# Fitting a helical minibinder to a DUF4258 protein

How does a binder cover greasy side chains when charged ones crowd around them? That is the problem posed by this DUF4258 domain-containing protein from the Patescibacteria group, where aromatic and aliphatic patches lie among arginines, lysines and acids. Our 70-residue minibinder meets the site with two helices. All structures and binding effects here are computed, not measured.

Target: MAKFIQSANLFEVRSVLGKNIRTTKRYWEFIVKFKHAELENKLPEVLKTIQKAQFVYQDTEHKEIFLYYYKINKHWICAVCRHLSQDGFLVTAYLTAKSKRRGIKVWPKKK

Starting binder, our first running best: GEEERKLIKKLKREGKEMNKLPYRLEVEEVGDSKKNKKKREKIKKKYEETKPEYVELFVEQELNILAQQQ

## E26D

Binder Glu26, in helix 1, grazes target His36. What does shortening it do? Predicted affinity holds steady, and we keep the start. Asp26 hydrogen-bonds to His36, but binder Asn19 loses its bond to target Lys35, perhaps an even trade.

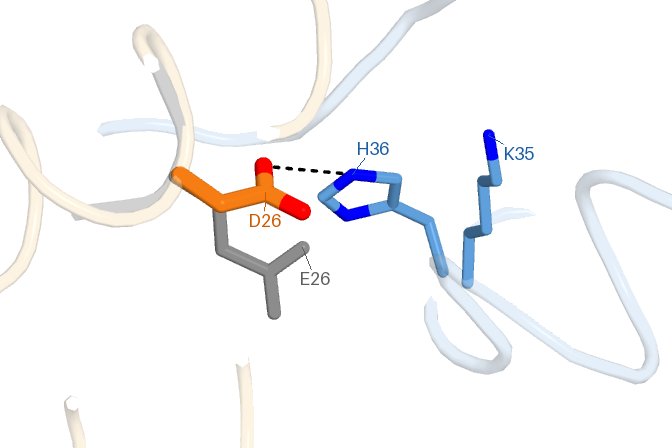
E26D near target Lys35 and His36, with the old side chain gray, the new one orange and target residues blue. In every panel, a dashed line is a polar contact in that particular model; the description keeps to bonds found in a majority of the models.

## E62K

In helix 2, binder Glu62 forms a salt bridge with target Arg82 and rests on Phe89. What if we reverse its charge? Predicted binding is about the same, so the start stays. Lys62 retains the Phe89 contact, and new hydrogen bonds from binder Gln61 to target Thr23 and Thr24 may offset the like charges.

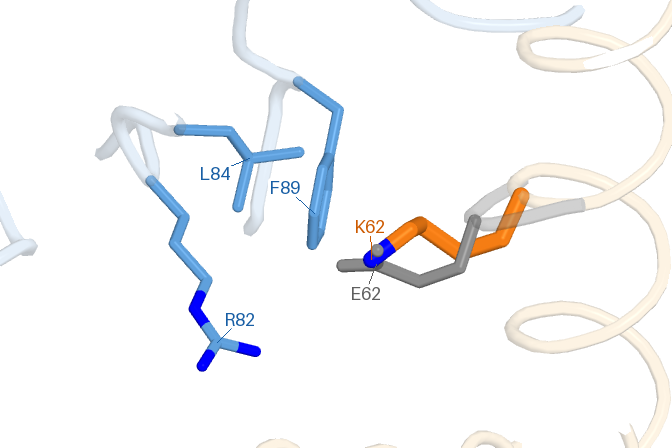
E62K beside target Arg82, Leu84 and Phe89.

## Q61L

Binder Gln61 lies against target Tyr27 and Phe89. How does leucine compare? Predicted affinity barely moves, and the change is dropped. Leu61 swaps Tyr27 for target Thr23, apparently an equivalent fit.

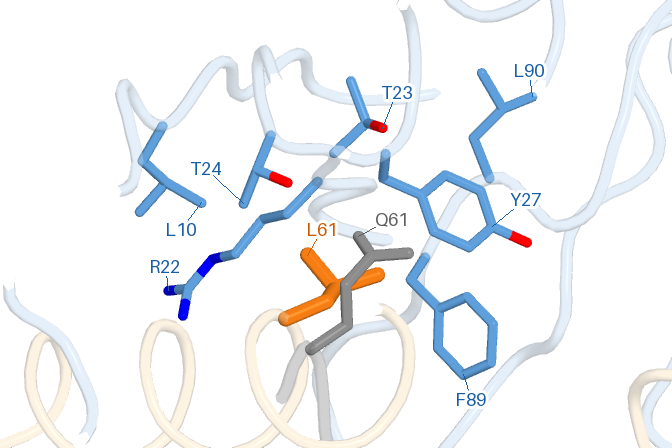
Q61L among target Thr23, Tyr27 and Phe89.

## E17L

Binder Glu17 only brushes target His62. What happens with a hydrophobic side chain here? The design is predicted to bind far worse. No reliable pose emerges, and so faint an original contact cannot explain why.

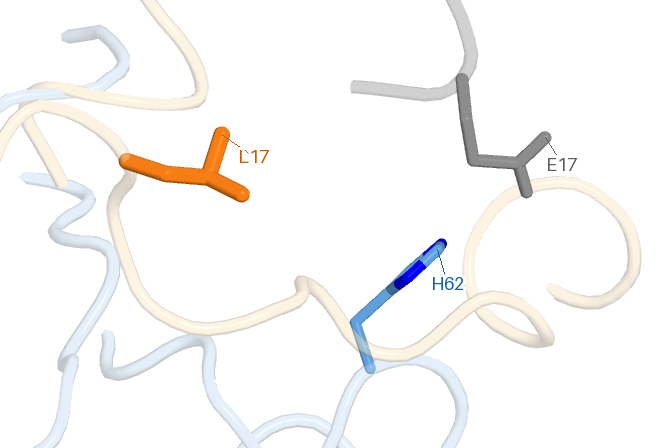
E17L overlaid on the earlier pose, near target His62.

## L21F, P22E and F58Y

Binder Leu21 touches target Ile65, Pro22 sits on target Val91 and Thr92, and Phe58 meets target Phe89. What do these changes do together? They bring a large predicted gain, and this becomes the running best.

Phe21 spreads across target Asp59, His62 and Ile65. Glu22 keeps proline's contacts and adds a salt bridge to target Lys35, while Tyr58 stays on Phe89 and hydrogen-bonds to target Arg82. Adding partners while preserving packing plausibly helps, though no single change can take the credit.

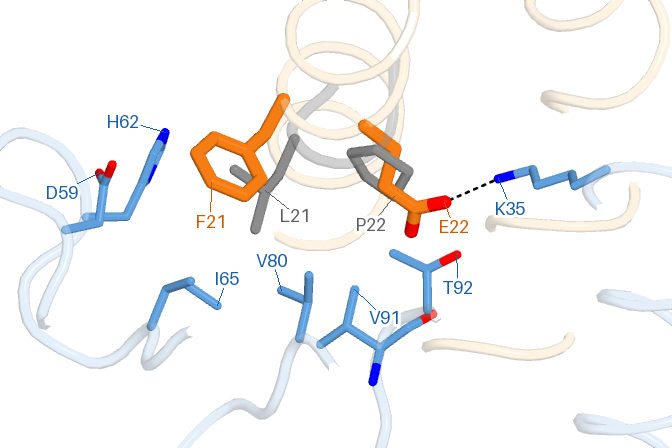
L21F and P22E with target Lys35, Asp59, His62, Ile65, Val91 and Thr92.

## E62N

Binder Glu62 still pairs with target Arg82. What about a short, neutral amide? Predicted affinity is essentially unchanged, and we retain glutamate. Asn62 keeps only the contact with target Phe89, suggesting that the bridge is dispensable.

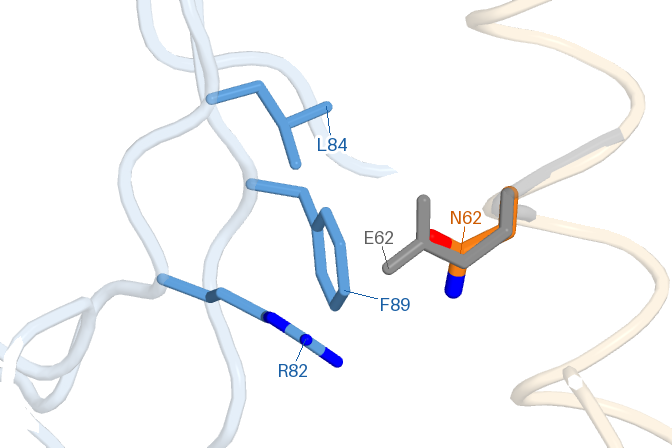
E62N beside target Arg82, Leu84 and Phe89.

## E14A, E29P and Y58R

Binder Glu14 and Tyr58 both engage target Arg82, while Glu29 contacts target Tyr94 and Thr96. How does replacing all three play out? Predicted affinity decreases sharply, with no dependable pose. Arg82 would lose partners and face another positive charge, and proline may disrupt helix 1, but these causes cannot be separated.

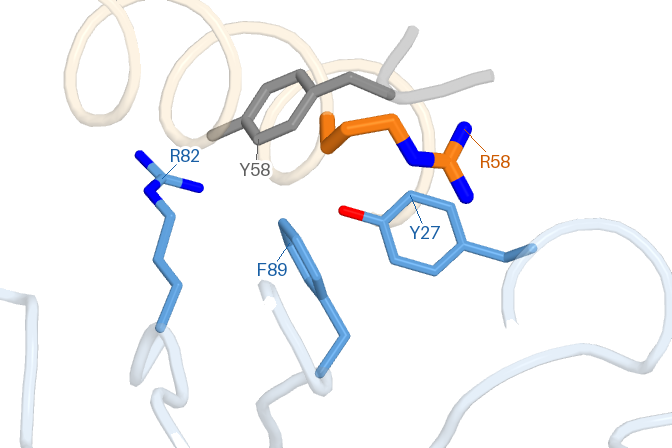
Y58R overlaid on the earlier pose, with target Tyr27, Arg82 and Phe89.

## Y54V

Binder Tyr54 lies against target Tyr27 and Phe30, hydrogen-bonding to the former. Where does valine leave us? It is predicted to weaken binding. Val54 reaches only Phe30; it offers no hydrogen bond, and its branched shape suits helices poorly, either of which might matter.

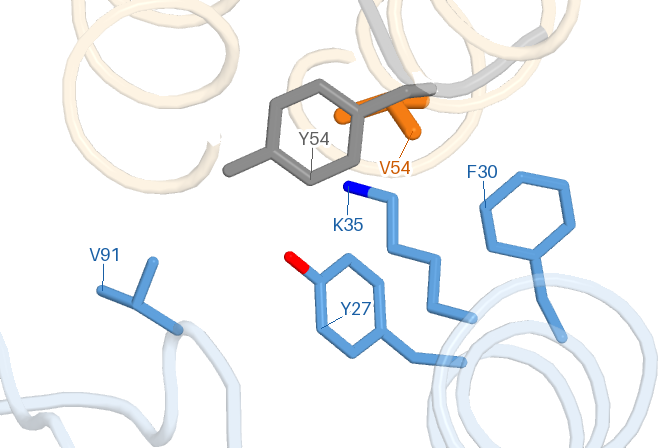
Y54V among target Tyr27, Phe30, Lys35 and Val91.

## E62Q

Glutamine preserves the length of binder Glu62, the partner of target Arg82, without its charge. What follows? A predicted loss. Gln62 holds target Phe89 and gives up the bridge, but so did asparagine, so the contacts leave the difference unexplained.

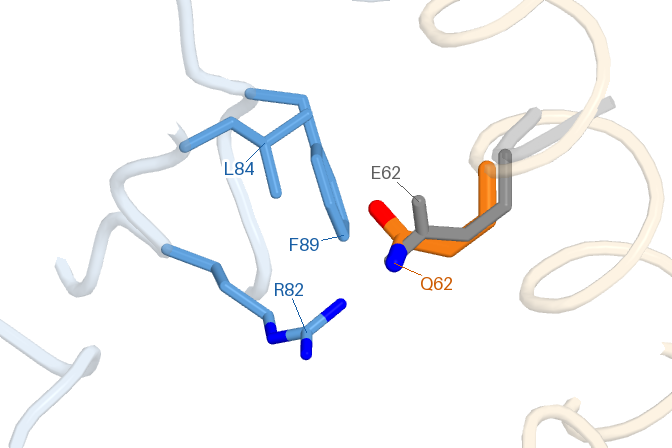
E62Q beside target Arg82, Leu84 and Phe89.

## E26N and Y47H

Binder Glu26 skims target Lys35 and His36, and Tyr47 leans on Lys35. What comes of changing both? Predicted binding stays level, and neither change is kept. Asn26 bonds to His36 and binder Glu22 to target Thr92, perhaps compensating as His47 and binder Lys46 loosen their hold on Lys35.

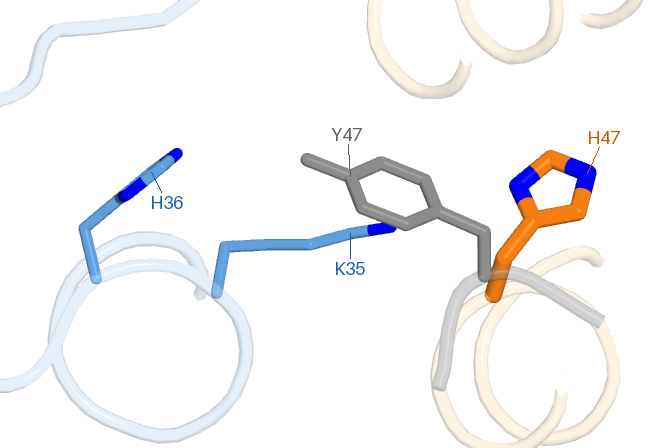
Y47H near target Lys35 and His36.

## Y58P

Binder Tyr58 links target Arg82 and Phe89. What does proline do here? It is predicted to destabilize the complex severely. The binder adopts a different pose, with Pro58 making no lasting contact. Losing the ring and a backbone hydrogen bond within helix 2 probably both count.

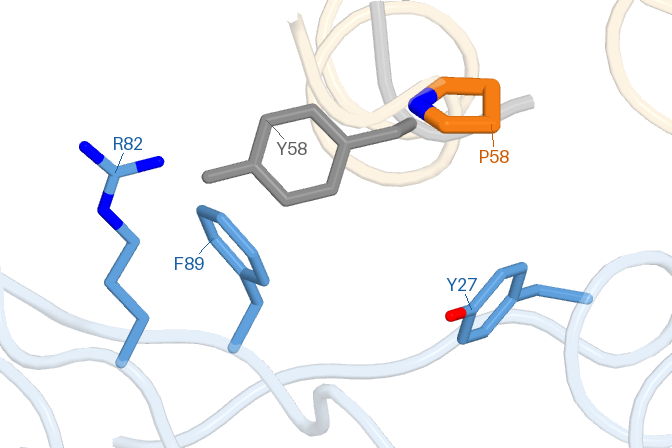
Y58P with target Tyr27, Arg82 and Phe89.

## E17L and R24F

Binder Glu17 lies just within reach of target His62, and Arg24 forms a salt bridge with target Glu61. How do two hydrophobic replacements fare? The predicted loss is large, and no pose is trustworthy. E17L alone behaved similarly in the starting design, so we cannot single out the missing bridge.

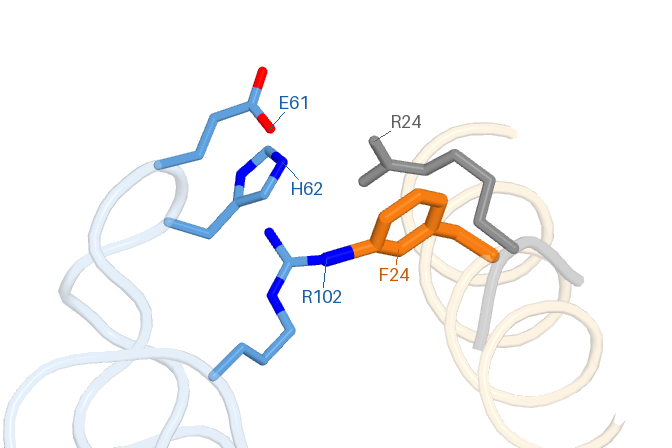
R24F near target Glu61, His62 and Arg102.

## E62D

Suppose binder Glu62 keeps the charge that pairs with target Arg82 but loses a carbon? Predicted affinity decreases steeply. Asp62 touches target Phe89 without forming the bridge, and binder Glu29 leaves target Tyr94. Since similarly short asparagine is tolerated, reach alone cannot explain this; an unpaired charge beside the ring may be costly.

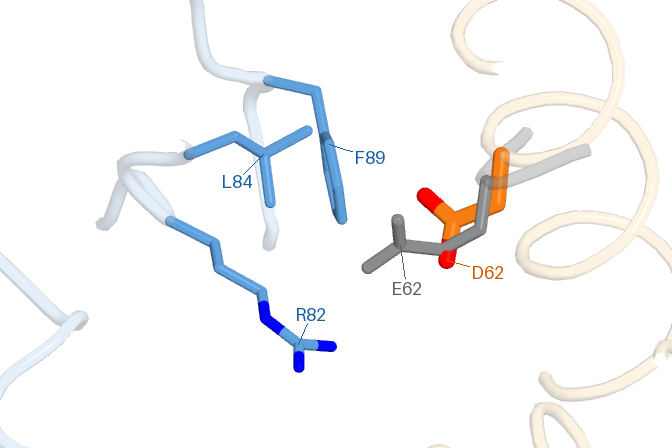
E62D beside target Arg82, Leu84 and Phe89.

## L25V, K46E and E56L

Binder Leu25 touches target Val80, Lys46 bonds to the backbone of target Lys35, and Glu56 has no regular partner. What is the combined effect? The design is predicted to bind much worse and finds no convincing pose. Shorter reach at 25, reversed charge at 46 or exposed leucine at 56 could each contribute.

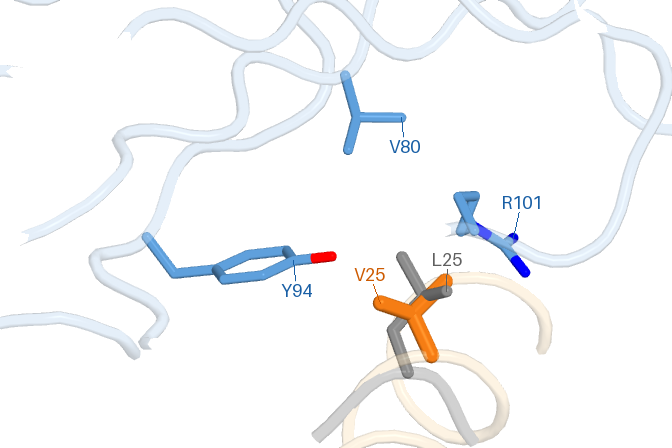
L25V near target Val80, Tyr94 and Arg101.

## E62K with Phe21, Glu22 and Tyr58

Binder Glu62 still contacts target Arg82 and Phe89, but now has Tyr58 a helical turn away. What does lysine do in this setting? Predicted affinity increases, giving a new running best.

Lys62 lies on Phe89, close to the like charge of Arg82, and binder Glu14 now packs against that arginine. Perhaps Glu14 and Tyr58 satisfy Arg82 while lysine's long chain covers the ring. The contacts do not settle it, but the same change clearly can fare differently in different backgrounds.

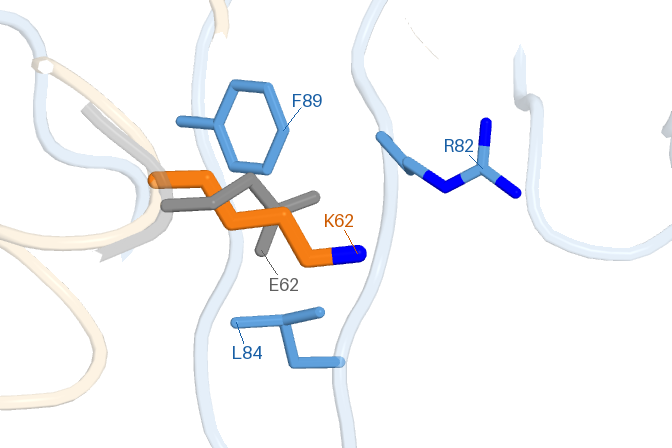
E62K beside target Arg82, Leu84 and Phe89.

## R13K, Y54S and I65T

Binder Arg13 has no steady partner, Tyr54 contacts target Tyr27, Phe30 and Lys35, and Ile65 nestles against target Arg22, Leu84 and Phe89. How does this combination perform? It is predicted to weaken binding greatly. The pose shifts, none of the new residues holds the target, and binder Glu14 loses target Arg82. Shrinking two packing residues together may leave helix 2 poorly anchored.

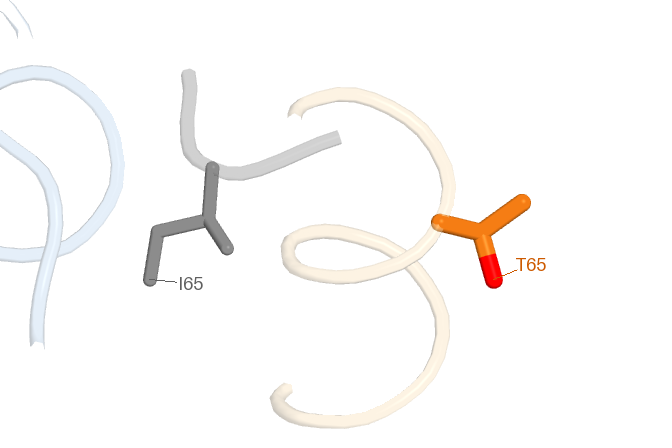
I65T, with the old binder overlaid on the new pose and no target residue near enough to draw.

## N19F, E53A and K62G

Binder Asn19 grazes target Lys35, while Glu53 and Lys62 rest on target Phe30 and Phe89, respectively. What do we expect? The result is a large predicted loss. Phe19 finds no partner, Ala53 keeps Phe30, and Gly62 scarcely reaches Phe89. Binder Tyr54 also leaves target Tyr27. Glycine may loosen the helix, although its effect is not isolated.

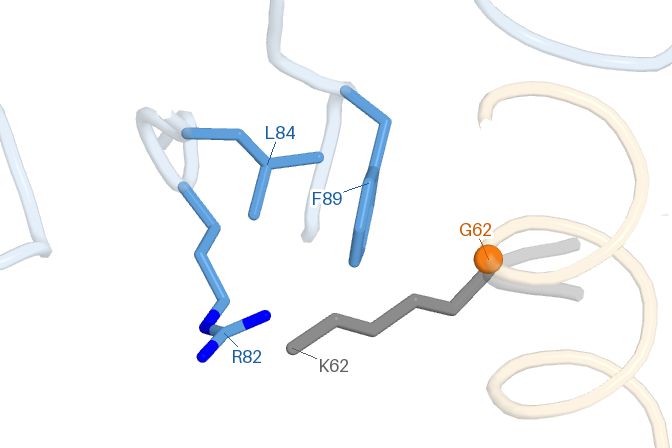
K62G beside target Arg82, Leu84 and Phe89.

## G15A and Y54S

Binder Gly15 makes no sustained target contact, while Tyr54 spans target Tyr27, Phe30 and Lys35. What does this pair do? It is predicted to strengthen binding, and both changes are kept. Ser54 touches Phe30 and hydrogen-bonds to Lys35, a bond valine cannot offer. Ala15 stays off the target but may steady helix 1. Either change could account for the gain.

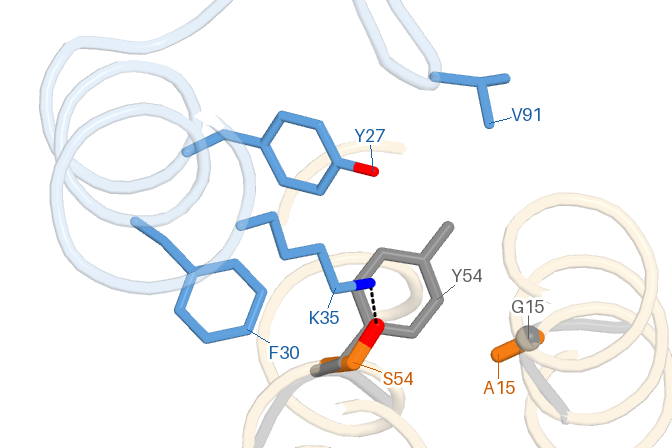
Y54S and G15A, with target Tyr27, Phe30, Lys35 and Val91.

## What this target asks of a binder

The best design overall carries G15A, L21F, P22E, Y54S, F58Y and E62K, and is predicted to bind far better than the start, with a confidently modelled interface.

Final binder: GEEERKLIKKLKREAKEMNKFEYRLEVEEVGDSKKNKKKREKIKKKYEETKPESVELYVEQKLNILAQQQ

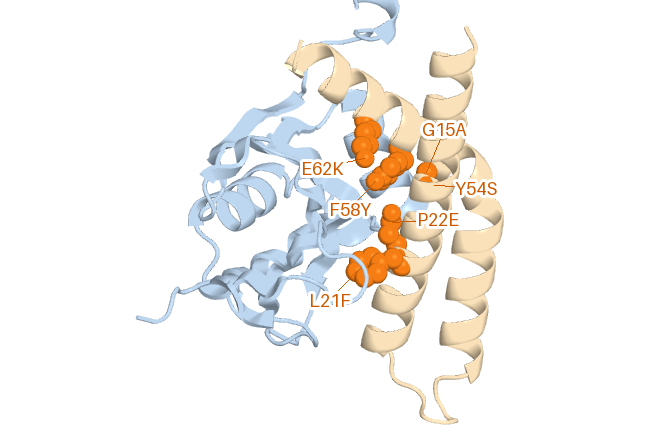
The final complex, with the target pale blue, the binder pale orange and changed side chains as orange spheres.

On helix 1, the predictions favor a design with binder Met18 and Phe21 covering target His62 and Ile65. Around them, binder Glu14, Glu22, Arg24 and Glu28 pair with target Arg82, Lys35, Glu61 and Arg101, respectively.

On helix 2, they favor packing around target Phe89 by binder Tyr58, Gln61, Lys62 and Ile65, with the tyrosine also bonding to target Arg82. Binder Leu57 covers target Tyr27 and Phe30, and position 54 can be small and polar, at least alongside Ala15.

They disfavor proline at binder position 58, leucine at 17, valine at 54, and aspartate or glutamine at 62. Combinations that put proline or glycine into a helix, or shrink Leu25 or Ile65, also warrant caution. Above all, the predictions favor judging each charge together with its neighbors, since a salt bridge need not be the best use of a position.